User: A glutamate sits amid the helices of this site, with charged and hydrophobic side chains nearby. It belongs to the target, a DUF5655 domain-containing protein from Candidatus Aminicenantes bacterium.

Target: MNRDKWRKILEDCFEKIRLIERCQQETREGFAQFCEFIAEPAFETLEEALKDYGLKIWCKREGTNHLKFEISFPRSKEVQFSYGIYLPPNSIQLKLKLIIRGRQEKNLPFKEWTEPFMPEVSPENILGISKEELMEDILRRYRDFMIEVLTSSE

Starting 65-residue minibinder: MTRRKKERRLARLRRMLANSQSRVRRVARELDASGGKDPLLRSAYAFNRAQVRNLESVIAEEEAS

Folding the sequences together gives this model.
Amino acid sequence: MNRDKWRKILEDCFEKIRLIERCQQETREGFAQFCEFIAEPAFETLEEALKDYGLKIWCKREGTNHLKFEISFPRSKEVQFSYGIYLPPNSIQLKLKLIIRGRQEKNLPFKEWTEPFMPEVSPENILGISKEELMEDILRRYRDFMIEVLTSSE
Amino acid sequence: MTRRKKERRLARLRRMLANSQSRVRRVARELDASGGKDPLLRSAYAFNRAQVRNLESVIAEEEAS
Repeated sequence: MNRDKWRKILEDCFEKIRLIERCQQETREGFAQFCEFIAEPAFETLEEALKDYGLKIWCKREGTNHLKFEISFPRSKEVQFSYGIYLPPNSIQLKLKLIIRGRQEKNLPFKEWTEPFMPEVSPENILGISKEELMEDILRRYRDFMIEVLTSSE
Repeated sequence: MTRRKKERRLARLRRMLANSQSRVRRVARELDASGGKDPLLRSAYAFNRAQVRNLESVIAEEEAS
């Protein structure tokens, strides 16, 4: 006989809450590891490579859940393109978001695009992404953006 | 980079690896105690196991560079 079914439900509830909070902390730590050991090194390598093309680069952490790689307009300090990697609040796995911003001219507002970050990579394998794989994704996105900007009518 | 920066980076990575290995053991015990069926514990186990593999790979690359 189940003498105190509601008590078992109550116990299970708070065991789940504590486990979720622990998973959230581990996920935030995983994102920090991704930033330090994969993304920031990739950004540094790209920054050095892109300087030869007259571009200024900014690599910024915004809080603990957002990392950005920004590229200027040629021979300018104004940002043209932004590649942002974002950990949504309360995540229990590394289901990261990619936030891309871009503009054709300095005096225009940014257009913004949000999508899953590397959806072909399962959340548990995000830390298995190589520096080179990330660099390639950034460059493809920048290339595609610049093609659109440079070939757009009007 | 410098040898000193590489050594500090490797030390941090090894501590992270040890921590992830400890988490795997903890979650494995919890999962076993729950009868192996809790989906949240299964997900936590898979996550921490992958962390161990990924940190081992990152360490190997750093040592080889």

How are variants compared?

Advisor: Each is set against the reference, the best design so far. All structures, and all verdicts on whether binding rises, falls or holds, are computed rather than measured.

User: I'm tempted to drop D38H. Would I miss a better binder?

Advisor: No, drop it; predicted binding declines. Asp38, in the binder's loop, forms a salt bridge with target Lys16. Histidine only grazes target Leu19 and, being mostly neutral, probably cannot replace that attraction.

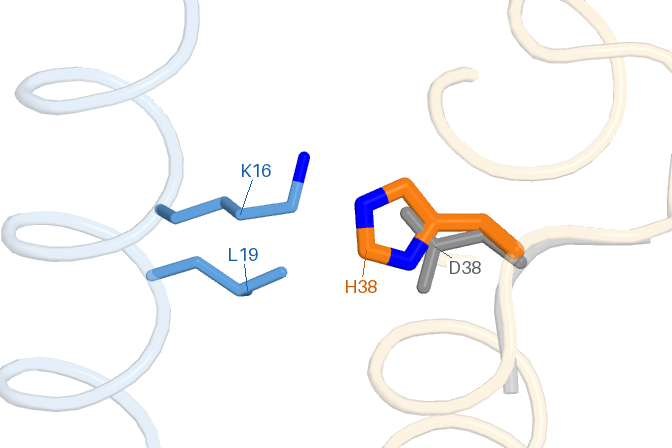
D38H is shown with the old side chain gray, the new one orange, and target Lys16 and Leu19 blue. These views use one predicted model apiece and draw its polar contacts as dashes; a bond that most other predictions lack is treated as absent in the text.

User: Assess whether R23Y damages binding.

Advisor: It does; predicted binding suffers badly. Arg23, in binder helix 1, forms salt bridges with target Glu26 and Glu29. The variant cannot be placed reliably, so blaming the lost charge is an inference.

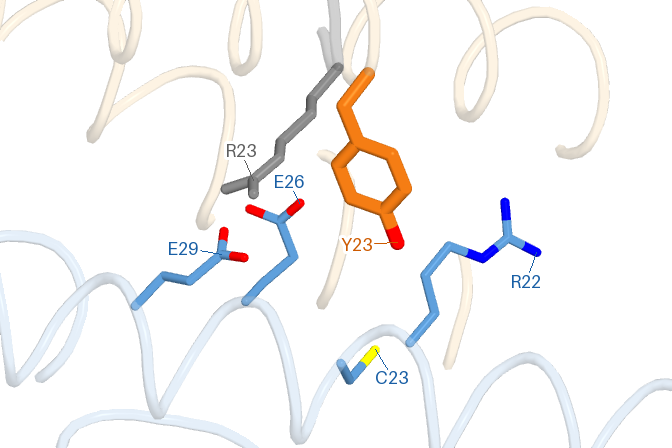
R23Y is shown with target Arg22, Cys23, Glu26 and Glu29.

User: Say whether combining R9E, R12Q, L40N and L41W raises binding.

Advisor: It doesn't; modelled binding falls sharply. In the reference, binder Arg9 brushes target Glu36 and Arg12 pairs with it, while helix 2's Leu40 and Leu41 cover target Leu19. Both charge pairing and hydrophobic fit may suffer, but the variant's position is uncertain and no change is isolated.

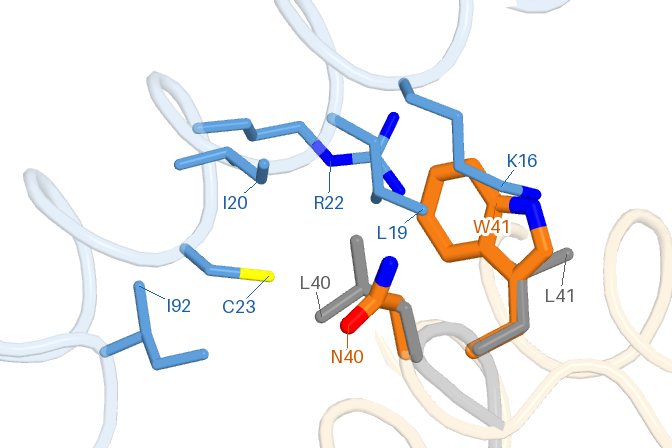
L41W and L40N are overlaid on the earlier pose, near target Leu19 and Ile20.

User: With V58I, would the complex be more or less stable?

Advisor: More stable, by prediction, making this the reference. Val58, in binder helix 2, rests against target Phe37; isoleucine lightly touches target Phe37, Ile38 and Leu127. Binder Asn54 gains a hydrogen bond to target Glu124's backbone, while binder Gln51 leaves Leu127. The benefit may come from the helix settling differently.

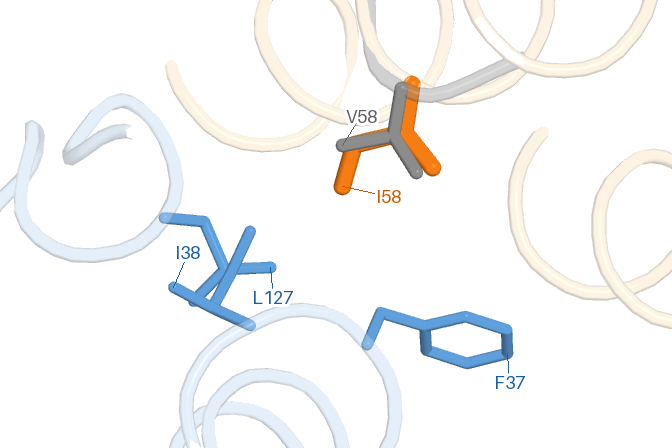
V58I is shown with target Phe37, Ile38 and Leu127.

User: Would R23F bind any differently from the reference?

Advisor: Yes, far more weakly in the model. The ring lies against target Leu19, Arg22, Cys23 and Glu26, but arginine's salt bridges vanish, as does binder Glu30's bridge to target Arg22. New contacts elsewhere do not compensate. Together with R23Y, this suggests charge matters more here than aromatic packing.

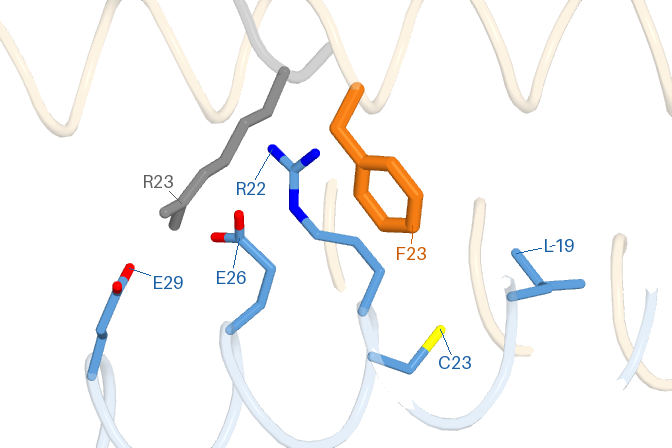
R23F is shown with target Leu19, Arg22, Cys23, Glu26 and Glu29.

User: In what direction, if any, would Q51I move binding?

Advisor: Downward, as computed. Gln51, in binder helix 2, hydrogen-bonds to target Gln33, which isoleucine's side chain cannot do. The binder also loses Arg23's bridge to target Glu26 and Asn54's bond to target Glu124, so the cost may extend beyond one position.

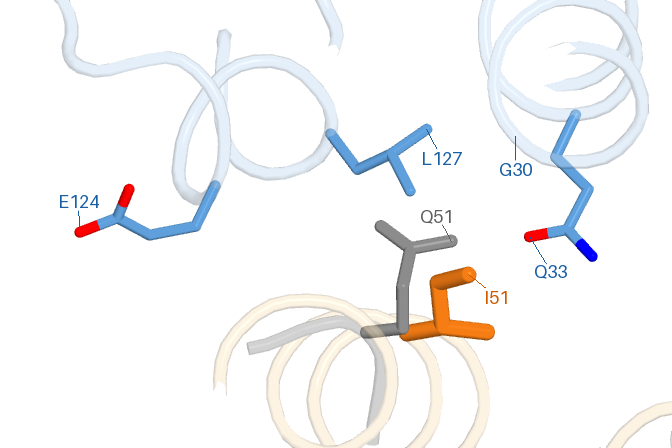
Q51I is shown with target Gln33 and Leu127.

User: I'm tempted to skip the variant with R12H, E30V, D38Q and A44Y. Would I miss an improvement?

Advisor: No; predicted binding drops steeply. The first three changes remove salt bridges to target Glu36, Arg22 and Lys16, and tyrosine adds bulk where binder Ala44 skims target Cys23. No dependable pose emerges, and the blame cannot be divided.

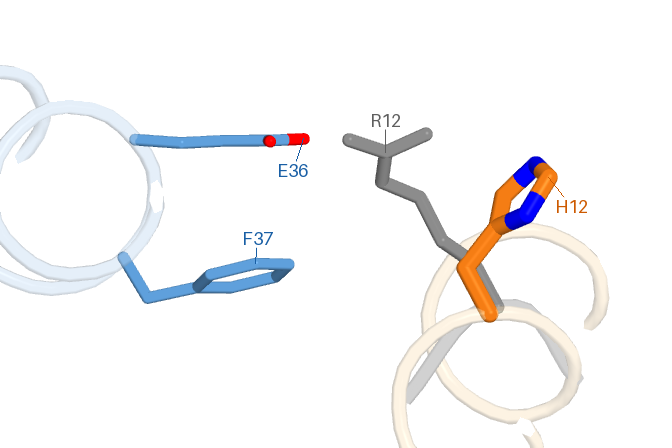
R12H is overlaid on the earlier pose, near target Glu36 and Phe37.

User: Assess whether Q51F damages binding.

Advisor: It does, severely, in the prediction. Phenylalanine lies against target Gly30 and Leu127 but gives up the hydrogen bond to target Gln33. As with isoleucine, hydrophobic contact seems a poor substitute for glutamine's amide.

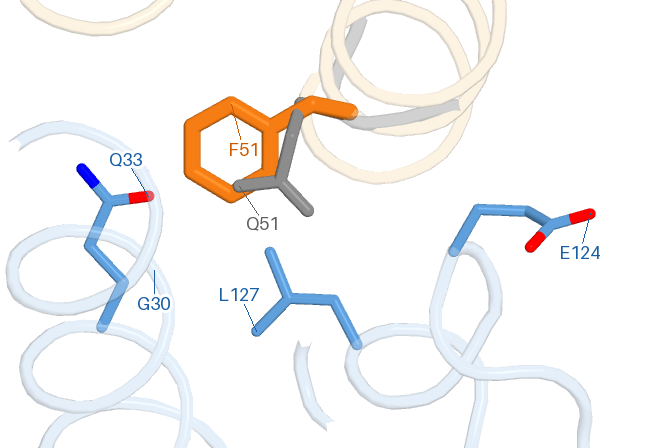
Q51F is shown with target Gly30, Gln33 and Leu127.

User: Say whether N54H raises binding.

Advisor: It doesn't; computed binding is about flat, so the reference stands. In binder helix 2, histidine trades a hydrogen bond to target Glu124's backbone for one to target Asn125, and touches target Gly128 as well as Leu127. The exchange appears roughly even.

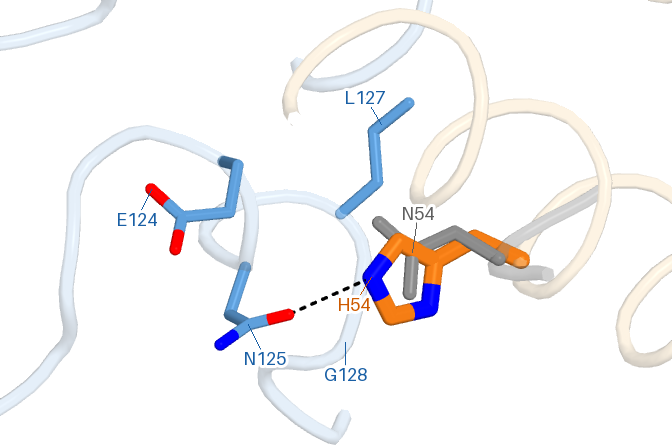
N54H is shown with target Glu124, Asn125, Leu127 and Gly128.

User: If R53I went in, would the complex be more or less stable?

Advisor: About equally stable, as modelled, and it is not adopted. Arg53, in binder helix 2, hydrogen-bonds to target Asn125, whereas isoleucine makes no lasting contact. That bond apparently contributes little.

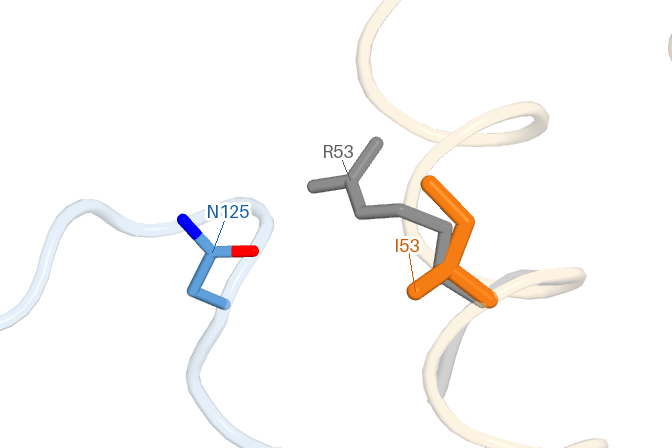
R53I is shown with target Asn125.

User: Would L55T bind any differently from the reference?

Advisor: Yes, more strongly by prediction, and it becomes the reference. Leu55, in binder helix 2, just reaches target Gln33; threonine has no persistent partner. Binder Ile58 now nestles against target Ile38, while binder Asn54 loses its backbone bond. These contacts don't clearly explain the gain.

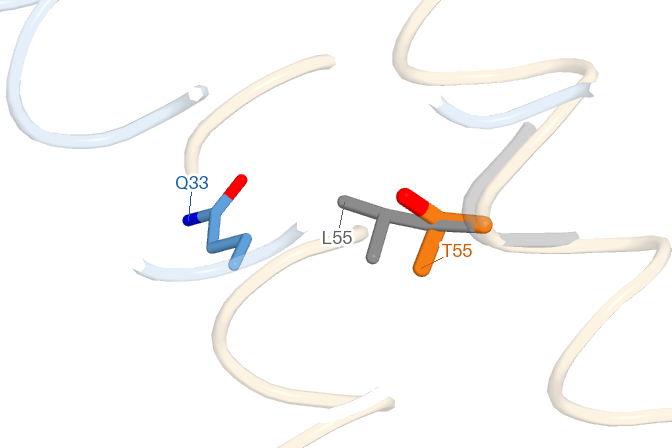
L55T is shown with target Gln33.

User: In what direction would M16L, D38Q, L41P and A50P together move binding?

Advisor: Far downward, in the model. Binder positions 16, 41 and 50 keep their contacts, but Gln38 forfeits the bridge to target Lys16, and binder Gln51 loses its bond to target Gln33. Proline lacks a backbone amide hydrogen and may destabilize helix 2, though no single cause is established.

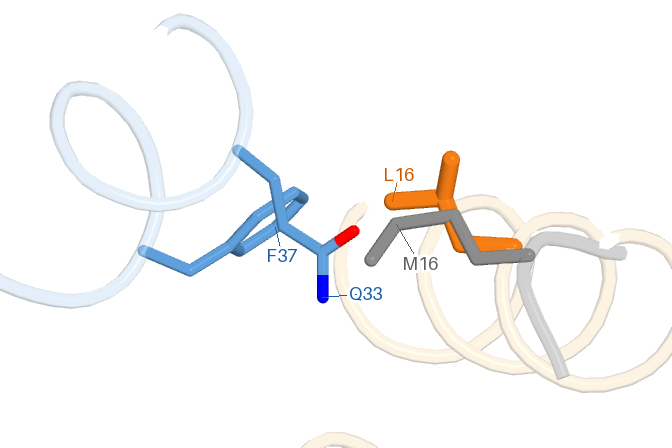
M16L is shown with target Gln33 and Phe37.

User: I'm tempted to drop T55F. Would I lose a better binder?

Advisor: No, it is expected to bind about the same, so binder Thr55 stays. Phenylalanine reaches target Gln33 and Leu127, where threonine has no steady hold, yet the added packing brings no evident benefit.

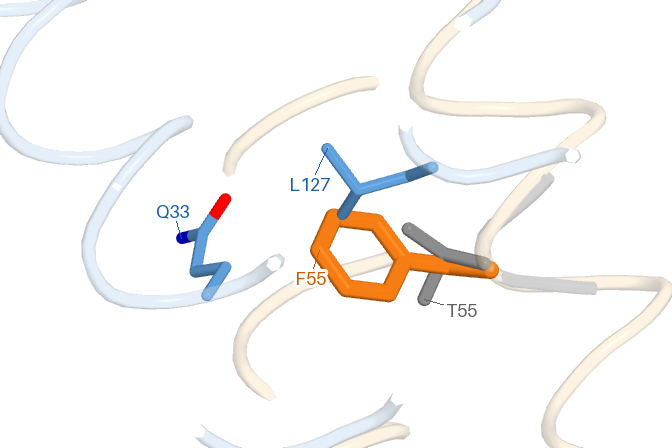
T55F is shown with target Gln33 and Leu127.

User: Assess whether F47Q damages binding.

Advisor: It does; predicted binding suffers. Phe47, in binder helix 2, sits against target Glu26, Leu94 and Glu124. Glutamine keeps Glu124, touches target Gln93 and hydrogen-bonds to target Ile92's backbone. That apparently fails to repay the lost ring packing and binder Ile58's separation from target Ile38.

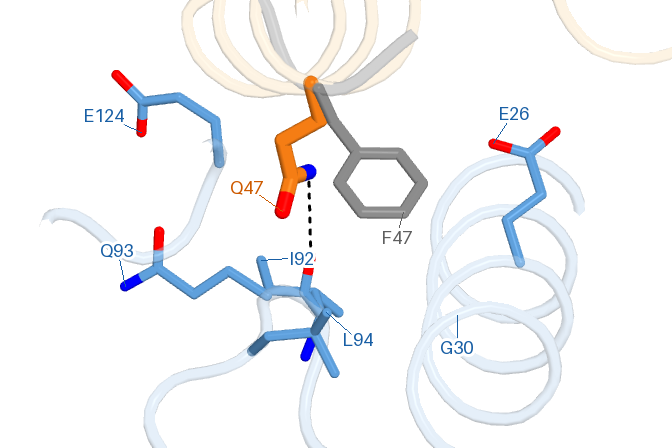
F47Q is shown with target Glu26, Ile92, Gln93, Leu94 and Glu124.

User: Say whether combining M16L, F47Q, N48H and N54H raises binding.

Advisor: It does, by prediction, and all four enter the reference. Binder Leu16 keeps methionine's packing against target Gln33 and Phe37, and binder Gln47 again bonds to target Ile92. Binder His48 retains asparagine's hydrogen bond to target Glu26 and adds packing there. Binder His54 bonds to both Asn125 and the Glu124 backbone of the target. Elsewhere, binder Thr55 gains a bond to Gln33, while binder Arg53 releases Asn125.

Alone, F47Q is unfavorable and N54H is neutral on an earlier reference, so context may matter, but no one change can take the credit.

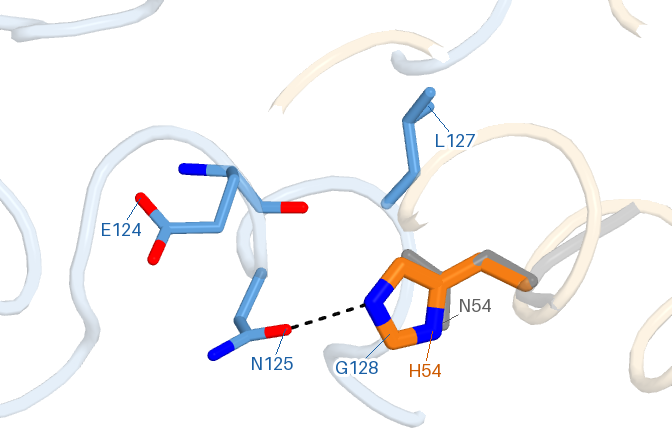
N54H is shown with target Glu124, Asn125, Leu127 and Gly128.

User: With I58L, would the complex be more or less stable?

Advisor: About equally stable, as computed, so binder Ile58 remains. Leucine swaps packing against target Ile38 for glancing contact with target Gln33 and Phe37, suggesting that either shape is tolerated.

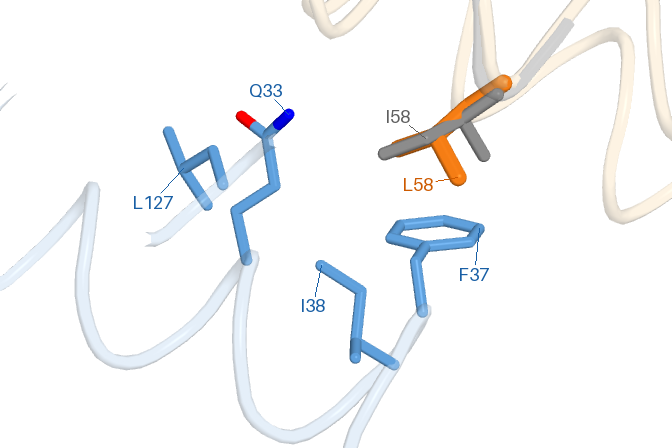
I58L is shown with target Gln33, Phe37 and Ile38.

User: Would a variant with L16F, E30D, H54F and T55V bind any differently?

Advisor: Yes, far more weakly in the prediction. Binder Asp30 preserves the bridge to target Arg22, but binder Phe16 exchanges target Phe37 for Leu127. Binder Phe54 keeps histidine's packing without its hydrogen bonds, and binder positions 51 and 55 stop bonding to target Gln33. Those polar losses are a plausible cause, though none is isolated.

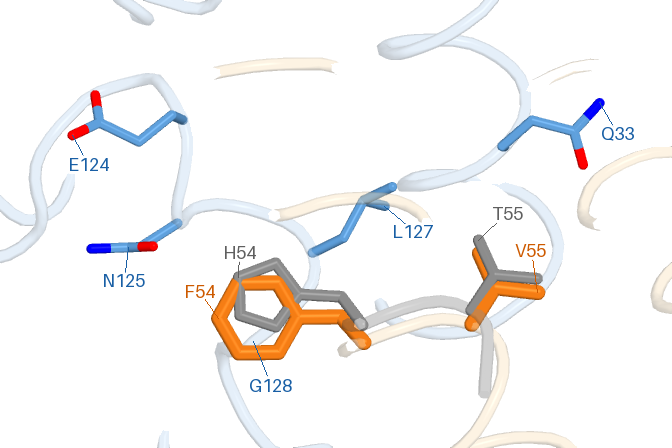
H54F and T55V are shown with target Gln33, Glu124, Asn125 and Leu127.

User: Which design comes out best, and what does this target want?

Advisor: The design with M16L, F47Q, N48H, N54H, L55T and V58I, predicted to bind far better than the start: MTRRKKERRLARLRRLLANSQSRVRRVARELDASGGKDPLLRSAYAQHRAQVRHTESIIAEEEAS

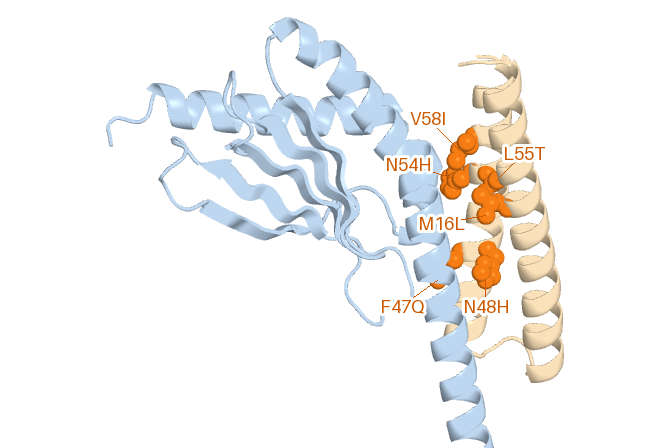
The final complex shows the target pale blue, the binder pale orange, and side chains that differ from the start as orange spheres.

The predictions most directly favor binder Arg23 facing target Glu26 and Glu29, binder Asp38 facing target Lys16, and binder Gln51 bonding to target Gln33. Binder Arg12 and Glu30 also pair with opposite charges, though their individual worth is untested.

The favored design places aliphatic side chains at binder positions 13, 16 and 58 over target Phe37 and Ile38, and at 40 and 41 over target Leu19 and Ile20. Hydrogen-bonding side chains at binder positions 47, 48 and 54 are favored as a set with Leu16. Threonine is preferred to leucine at 55, while 53 appears tolerant.

The predictions argue against aromatics at 23, hydrophobic residues at 51, losing the acid at 38 and F47Q by itself. More tentatively, they discourage prolines in helix 2 and removing several polar contacts at once.